# Editing a nanobody against a DUF3168 domain-containing protein

The target was a DUF3168 domain-containing protein from Actinomycetaceae: MAGRFPDALDAIEHILAGLVATVRWMPAQLDVLPVAHIRRRSGQSPTVTWQRTVRVQVDVYGQDRDATELVAEQVRDRLENHGGPHITPAGVIDRITVDLEPADTPFIADDLSLITLTVSAVCRATH

The starting binder was a nanobody of 112 residues: EVQLVESGGGLVQAGGSLRLSCVASGIDISDDVMAWYRQPPGNERDWVATIIGESTYYADSVKGRFTVSRDNAKNTLYLQMNSLEPEDTATYYCWDVFGDIWGQGTLVTVSS

Here is the predicted structure of the unmutated complex.
């Protein structure tokens, strides 16, 4: 059942607001760094009509590797909330669990660092 | 099965051009960070070019001569190589950063 689930990416944008600029698609130029690119990855459909799990990949780009790693760890900590659901204007995410911890990627370009993580967001249906 | 398959390599004279292709199957590369690397004979792999969305980045040694692009409809990454030099001789690999998948490579030999 679809219909009333939050857009997990919109919700995650709200969760990360004030921490790092977040985009759902990469701009033609990376003028602002650091930036987090978020997108859905393959995941399991829920077996119940009121709950859906969305797997989200978060790619943090920055100029300085150490600073980029710090931002990625801050993103990881902000998303993995132990104290209850994330309540956002885009909807409720019951919990976010980290599937893959922030990890360095090999060199991808001069003056550009990339740290990636993957999370699972458990979304609550609303009526 | 997920795989990347490079093609388009061959023997070319200095000053010539080649276009390499990297066809992805089992994975959609449209929004992925994709890169070209090359391995000269007896050496380690060197970074050549990266495409992130519409942004492109190049190693200094190839800037102005090489162009990376992709065709999302064909799920294919390209490397246009112009003004080739003997130093460009290498096996060229494409790499899907997010899937951590490498192709098998295609050999480019640039003769004097």

The site comprised target strands bearing R39, Q57 and Y61, together with loops around M26 and I108. The binder's CDR1 paired D32 with target R39 and R41, its CDR2 reached both loops, and its CDR3 lay against the strands and the I108 loop. Framework residues Y37 and W47 hydrogen-bonded to that loop's backbone. Numbering is sequential along each chain and follows no antibody scheme. All structures and outcomes were computed, not measured, and real binding may differ.

## Round 1: I52->K and E54->A

In CDR2 of the starting design, the first incumbent, I52 rested against target M26 and Y61, and E54 against target A28. The variant was set against the incumbent, and its predicted binding was inferior. It could not be placed reliably. Burying a charged lysine among nonpolar groups may have been costly, although the edits were not separated.

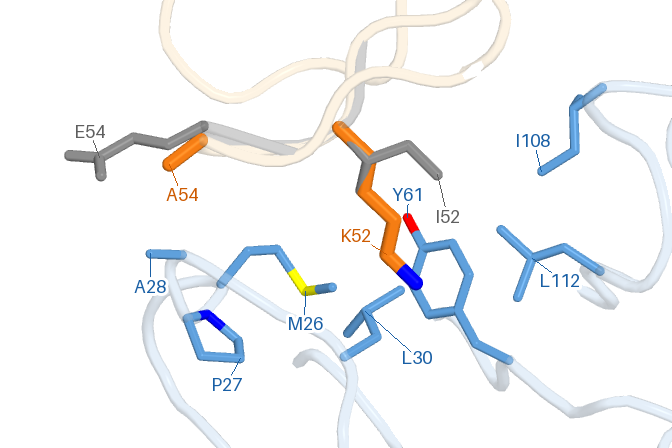
I52->K and E54->A laid onto the incumbent's pose, with old side chains in gray, new ones in orange and target residues, including M26, A28 and Y61, in blue. Each close-up shows one of several predicted models, with close polar atoms joined by dashes; a bond that most other predictions lack is treated as absent in the text.

## Round 2: D32->W, V33->S and I52->L

Binder D32 formed salt bridges with target R39 and R41, while V33 and I52 both touched target Y61. As modelled, the variant probably bound less strongly. Its pose was uncertain, but tryptophan cannot supply the charge that paired with the arginines, one possible cause.

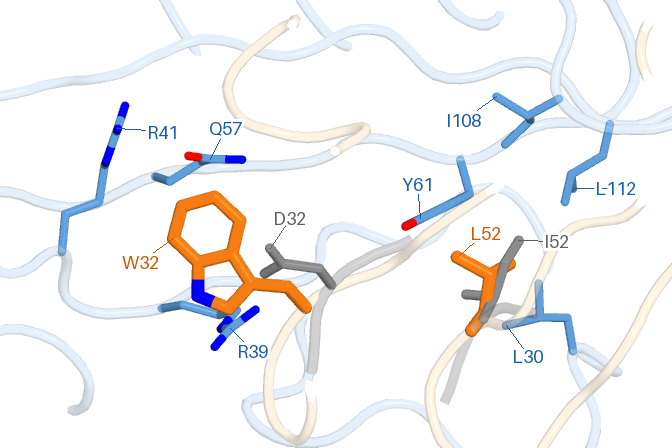
I52->L and D32->W with target L30, R39, R41 and Y61.

## Round 3: S55->Y and Y58->F

In CDR2, S55 hydrogen-bonded to the backbone of target A28, whereas Y58 had no lasting contact. Adding these edits was expected to make binding weaker. No dependable structure emerged, though tyrosine may have been too bulky beside the target loop.

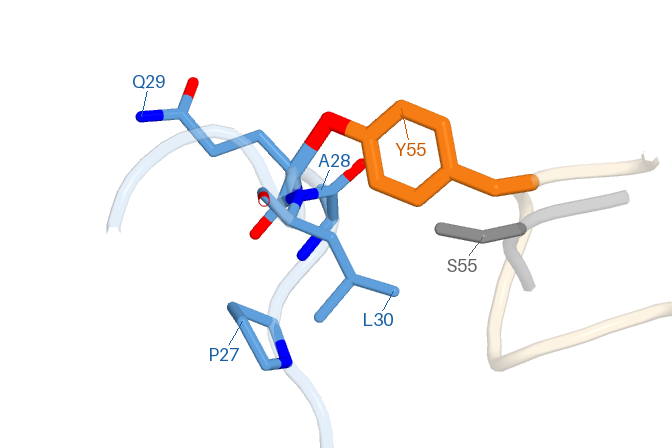
S55->Y beside target P27, A28, Q29 and L30.

## Round 4: V33->Y

V33, in CDR1, lay against target Y61. Introduced into the incumbent, V33->Y produced a predicted loss in binding. The new contacts were unresolved, but this single edit suggested little room for a ring against the target strands.

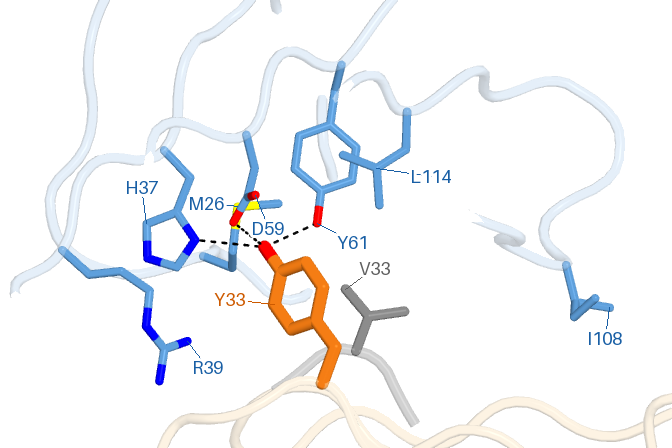
V33->Y among target H37, R39, D59 and Y61.

## Round 5: I52->V and F98->T

Binder I52 touched target M26 and Y61, and F98, in CDR3, covered target Q57, D59 and L114. According to the prediction, the variant bound about as well as the incumbent, which was retained. No clear pose was obtained. Both smaller, beta-branched residues may have been tolerated, or their effects may have cancelled.

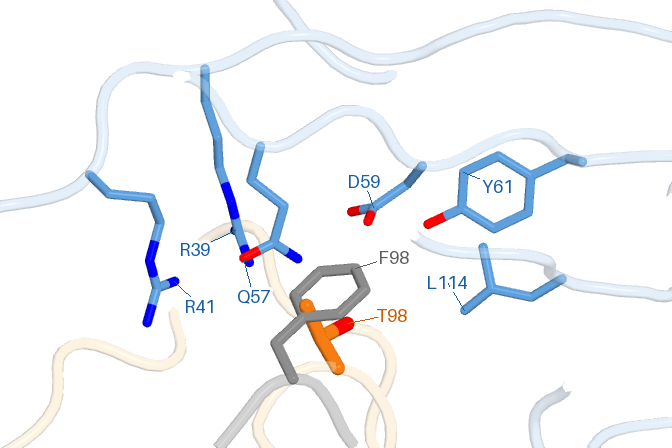
F98->T with target Q57, D59 and L114.

## Round 6: T50->I, S55->Y and F98->M

In CDR2, T50 touched target I108 and hydrogen-bonded to its backbone. Binder S55 bonded to target A28, and F98 lay on the strands. Set against the incumbent, the variant showed inferior computed binding. Its placement was doubtful. Isoleucine lacks threonine's hydroxyl, but S55->Y had also appeared in round 3, so the cause remained ambiguous.

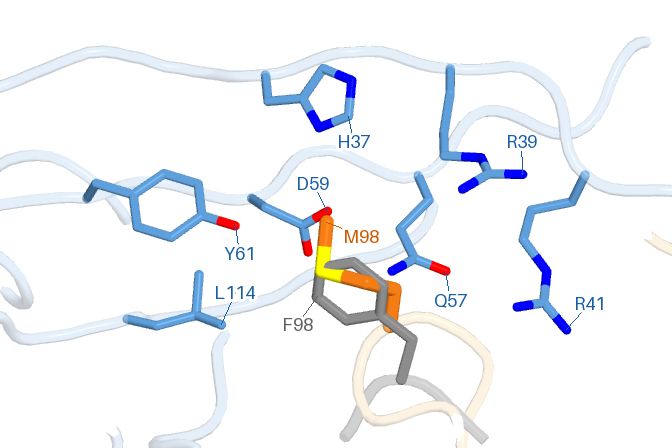
F98->M near target Q57, D59, Y61 and L114.

## Round 7: I52->W and F98->S

Binder I52 sat against target M26 and Y61, and F98 against target Q57, D59 and L114. The prediction was that this variant probably bound less strongly. Its contacts could not be assigned. Tryptophan may have crowded one patch, or serine left the other uncovered.

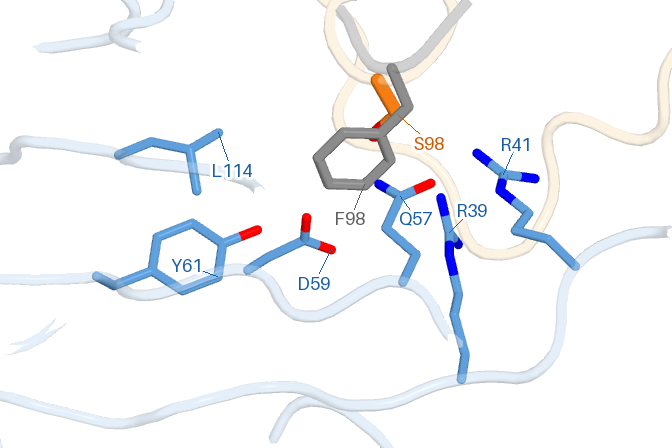
F98->S laid onto the incumbent's pose, near target Q57, D59 and L114.

## Round 8: G53->L

G53, in CDR2, only grazed target M26. Adding G53->L to the binder was predicted to weaken binding. No trustworthy pose resulted. Glycine permits backbone angles that other residues resist, so leucine may have strained the loop or simply lacked space.

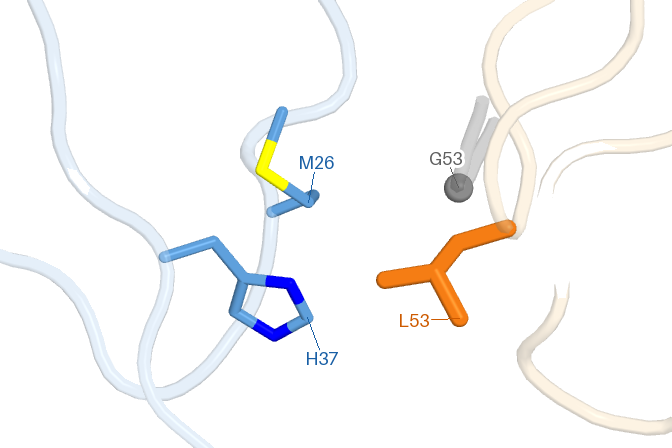
G53->L with target M26 and H37.

## Round 9: S55->F

Binder S55, hydrogen-bonded to the backbone of target A28, was now edited alone. In the incumbent, S55->F produced a computed loss in binding. Although the geometry was unsettled, the result agreed with both tyrosine-containing variants and suggested that an aromatic ring fitted poorly here.

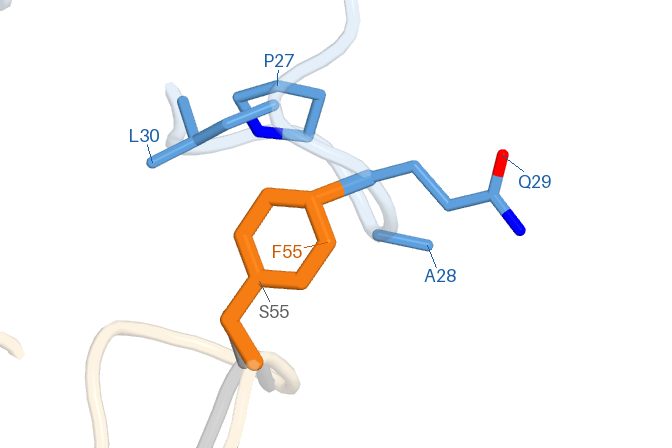
S55->F beside target P27, A28, Q29 and L30.

## Round 10: I52->Q and F98->Y

Binder I52 met target M26 and Y61, while F98 met target Q57, D59 and L114. According to the prediction, the variant bound worse than the incumbent. Its orientation was unclear. Both edits added polar groups, which may have been buried without partners.

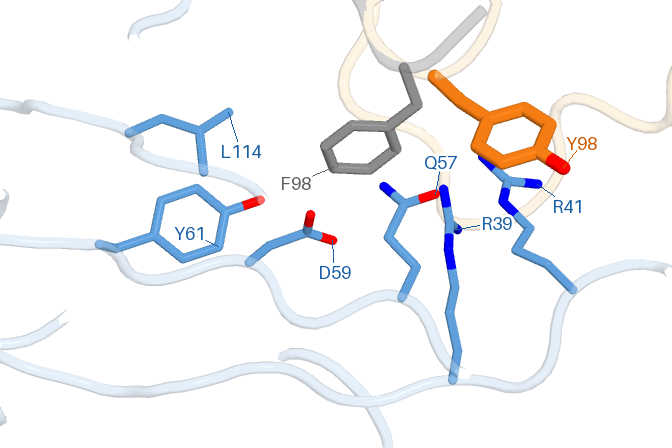
F98->Y laid onto the incumbent's pose, with target R39, Q57, D59 and L114.

## Round 11: I52->M

This edit changed only binder I52, the neighbour of target M26 and Y61. Compared with the incumbent, the variant was inferior in predicted binding. It had no reliable pose. Since methionine is also nonpolar, shape seemed to matter: of the replacements tried here, only valine, beta-branched like isoleucine, had appeared in a variant that held level.

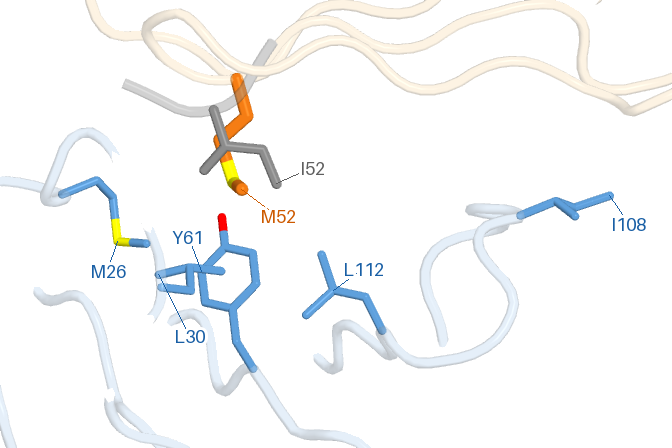
I52->M among target M26, L30, Y61 and I108.

## Round 12: D31->N, Y57->F and G99->N

D31, in CDR1, brushed target H37 and R39. Y57, in CDR2, lay on target A109 and L112, and G99, in CDR3, had no stable contact. As modelled, the variant probably bound more strongly, and it became the incumbent.

Binder N31 hydrogen-bonded to target H37 and the backbone of target R24 and M26. It also lay against target W25 and R39, bonding to the latter through its own backbone. Binder F57 kept only target A109, and N99 remained without a steady partner. Elsewhere, binder I52 exchanged target Y61 for L30, V97 lost target T105, and F98 lost target D59 but gained a backbone hydrogen bond to target Q57.

Unlike aspartate, the asparagine side chain can donate hydrogen bonds to backbone carbonyls. D31->N was therefore the likeliest contributor, although no variant isolated it.

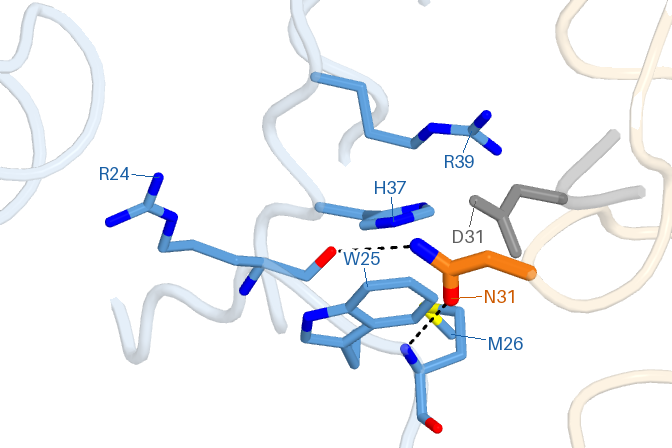
D31->N with target R24, W25, M26, H37 and R39.

## Round 13: N31->F, E54->L and S55->Y

Binder N31 held the network just described, while E54 and S55 hydrogen-bonded to the backbone of target A28. Adding the three edits was expected to make binding much weaker, and they were discarded. The variant could not be positioned with confidence. Phenylalanine cannot reproduce an amide's hydrogen bonds, and a ring at binder position 55 may have compounded the loss.

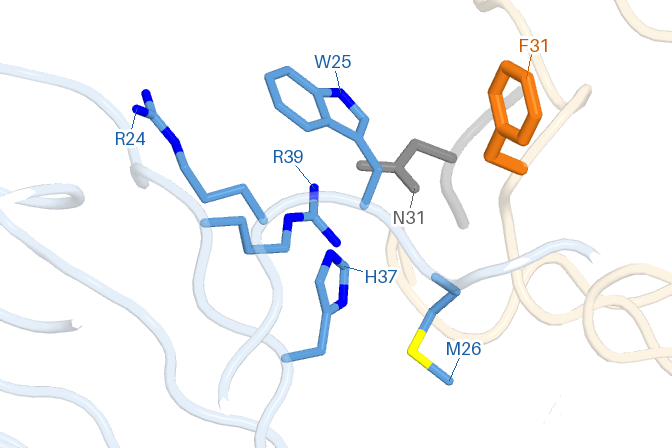
N31->F with target R24, W25, M26, H37 and R39.

## Round 14: F57->R

Binder F57 rested on target A109. Introduced into the incumbent, F57->R produced a predicted gain in binding and was carried forward. R57 kept that contact, lay against target D111 and formed a salt bridge with it. Arginine plausibly suited this acidic loop because its aliphatic stem preserved packing while its charged tip reached the carboxylate.

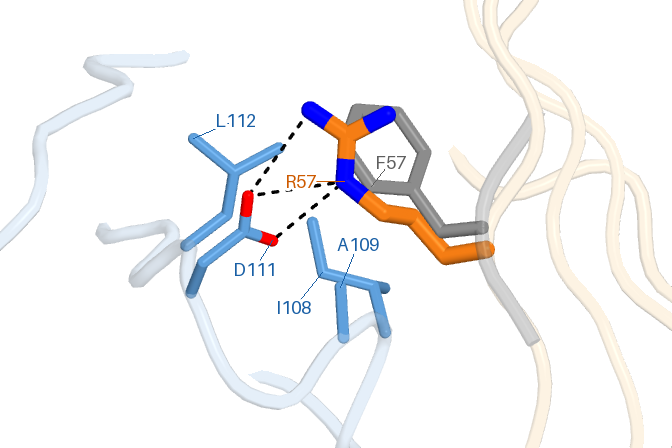
F57->R beside target I108, A109, D111 and L112.

## Round 15: V33->A and Y58->Q

Binder V33 lay against target Y61, and Y58 by now grazed target D110. According to the prediction, the variant bound far better than the incumbent, which it replaced.

Binder A33 only skimmed target Y61, Q58 made no persistent contact, and I52 regained target Y61. A smaller residue at position 33 may have let its neighbours settle, consistent with the loss predicted for tyrosine; serine had been tried only alongside other edits. However, the two edits here were not separated, and the contacts hardly explained so large a gain.

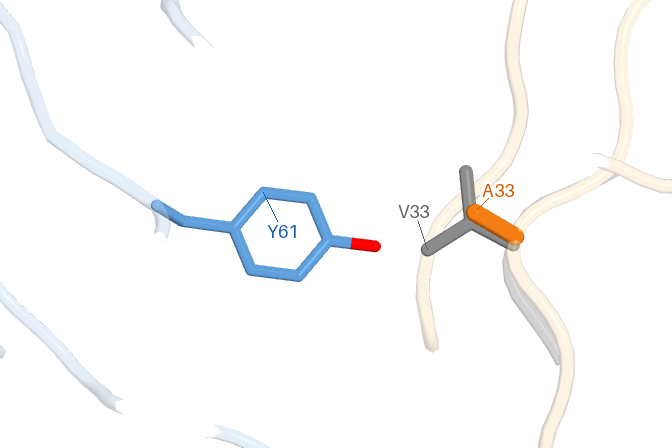
V33->A next to target Y61.

## Round 16: G53->P

Binder G53 lightly touched target M26, P27 and A28. Set against the incumbent, the variant was far inferior in predicted binding and was not kept. P53 pressed against target M26, but binder N31 lost its hydrogen bond to the backbone of target R24. Together with the leucine result, this suggested that the loop needed glycine's flexibility or small size.

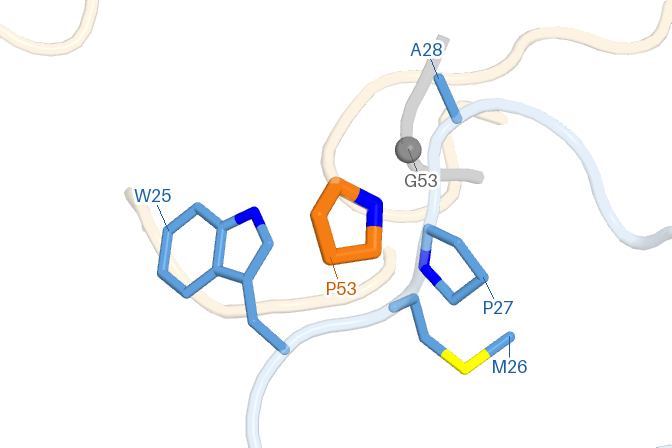
G53->P beside target W25, M26, P27 and A28.

## The final design and the preferences of the target

The best design was the incumbent from round 15: EVQLVESGGGLVQAGGSLRLSCVASGIDISNDAMAWYRQPPGNERDWVATIIGESTRQADSVKGRFTVSRDNAKNTLYLQMNSLEPEDTATYYCWDVFNDIWGQGTLVTVSS

It carried D31->N, V33->A, Y57->R (by way of phenylalanine), Y58->Q and G99->N. Its predicted binding was far better than that of the start, and its interface was modelled with confidence.

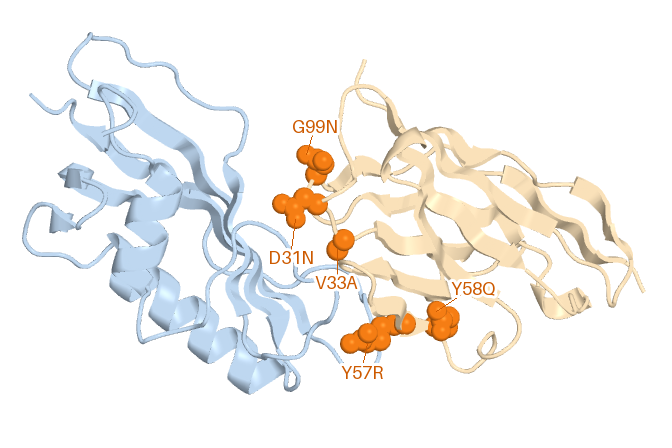
The final complex, with the target in pale blue, the binder in pale orange and side chains that differ from the start as orange spheres.

The predictions favored a binder that engaged the exposed backbone of both target loops. On one side, binder N31, E54 and S55 bonded to the stretch from target R24 to A28. On the other, binder Y37, W47 and T50 bonded to target F107 and I108, with W95 and V97 adding nonpolar packing. Over the strands, binder D32 paired with target R39, and F98 lay on target R39, R41 and Q57. Several of these positions were never edited, or never alone, so their roles rested mainly on the modelled structure.

Among the binder's side chains, the clearest preferences were for arginine at 57, facing target D111, and glycine at 53. The predictions also favored a beta-branched nonpolar residue at 52, against target M26, L30 and Y61, and, on the evidence of combined edits, an amide at 31 and alanine at 33. They argued against aromatic rings at 33 and 55, methionine at 52, and leucine or proline at 53, and more tentatively against replacing the polar residues at 31 and 32 with bulky hydrophobic ones.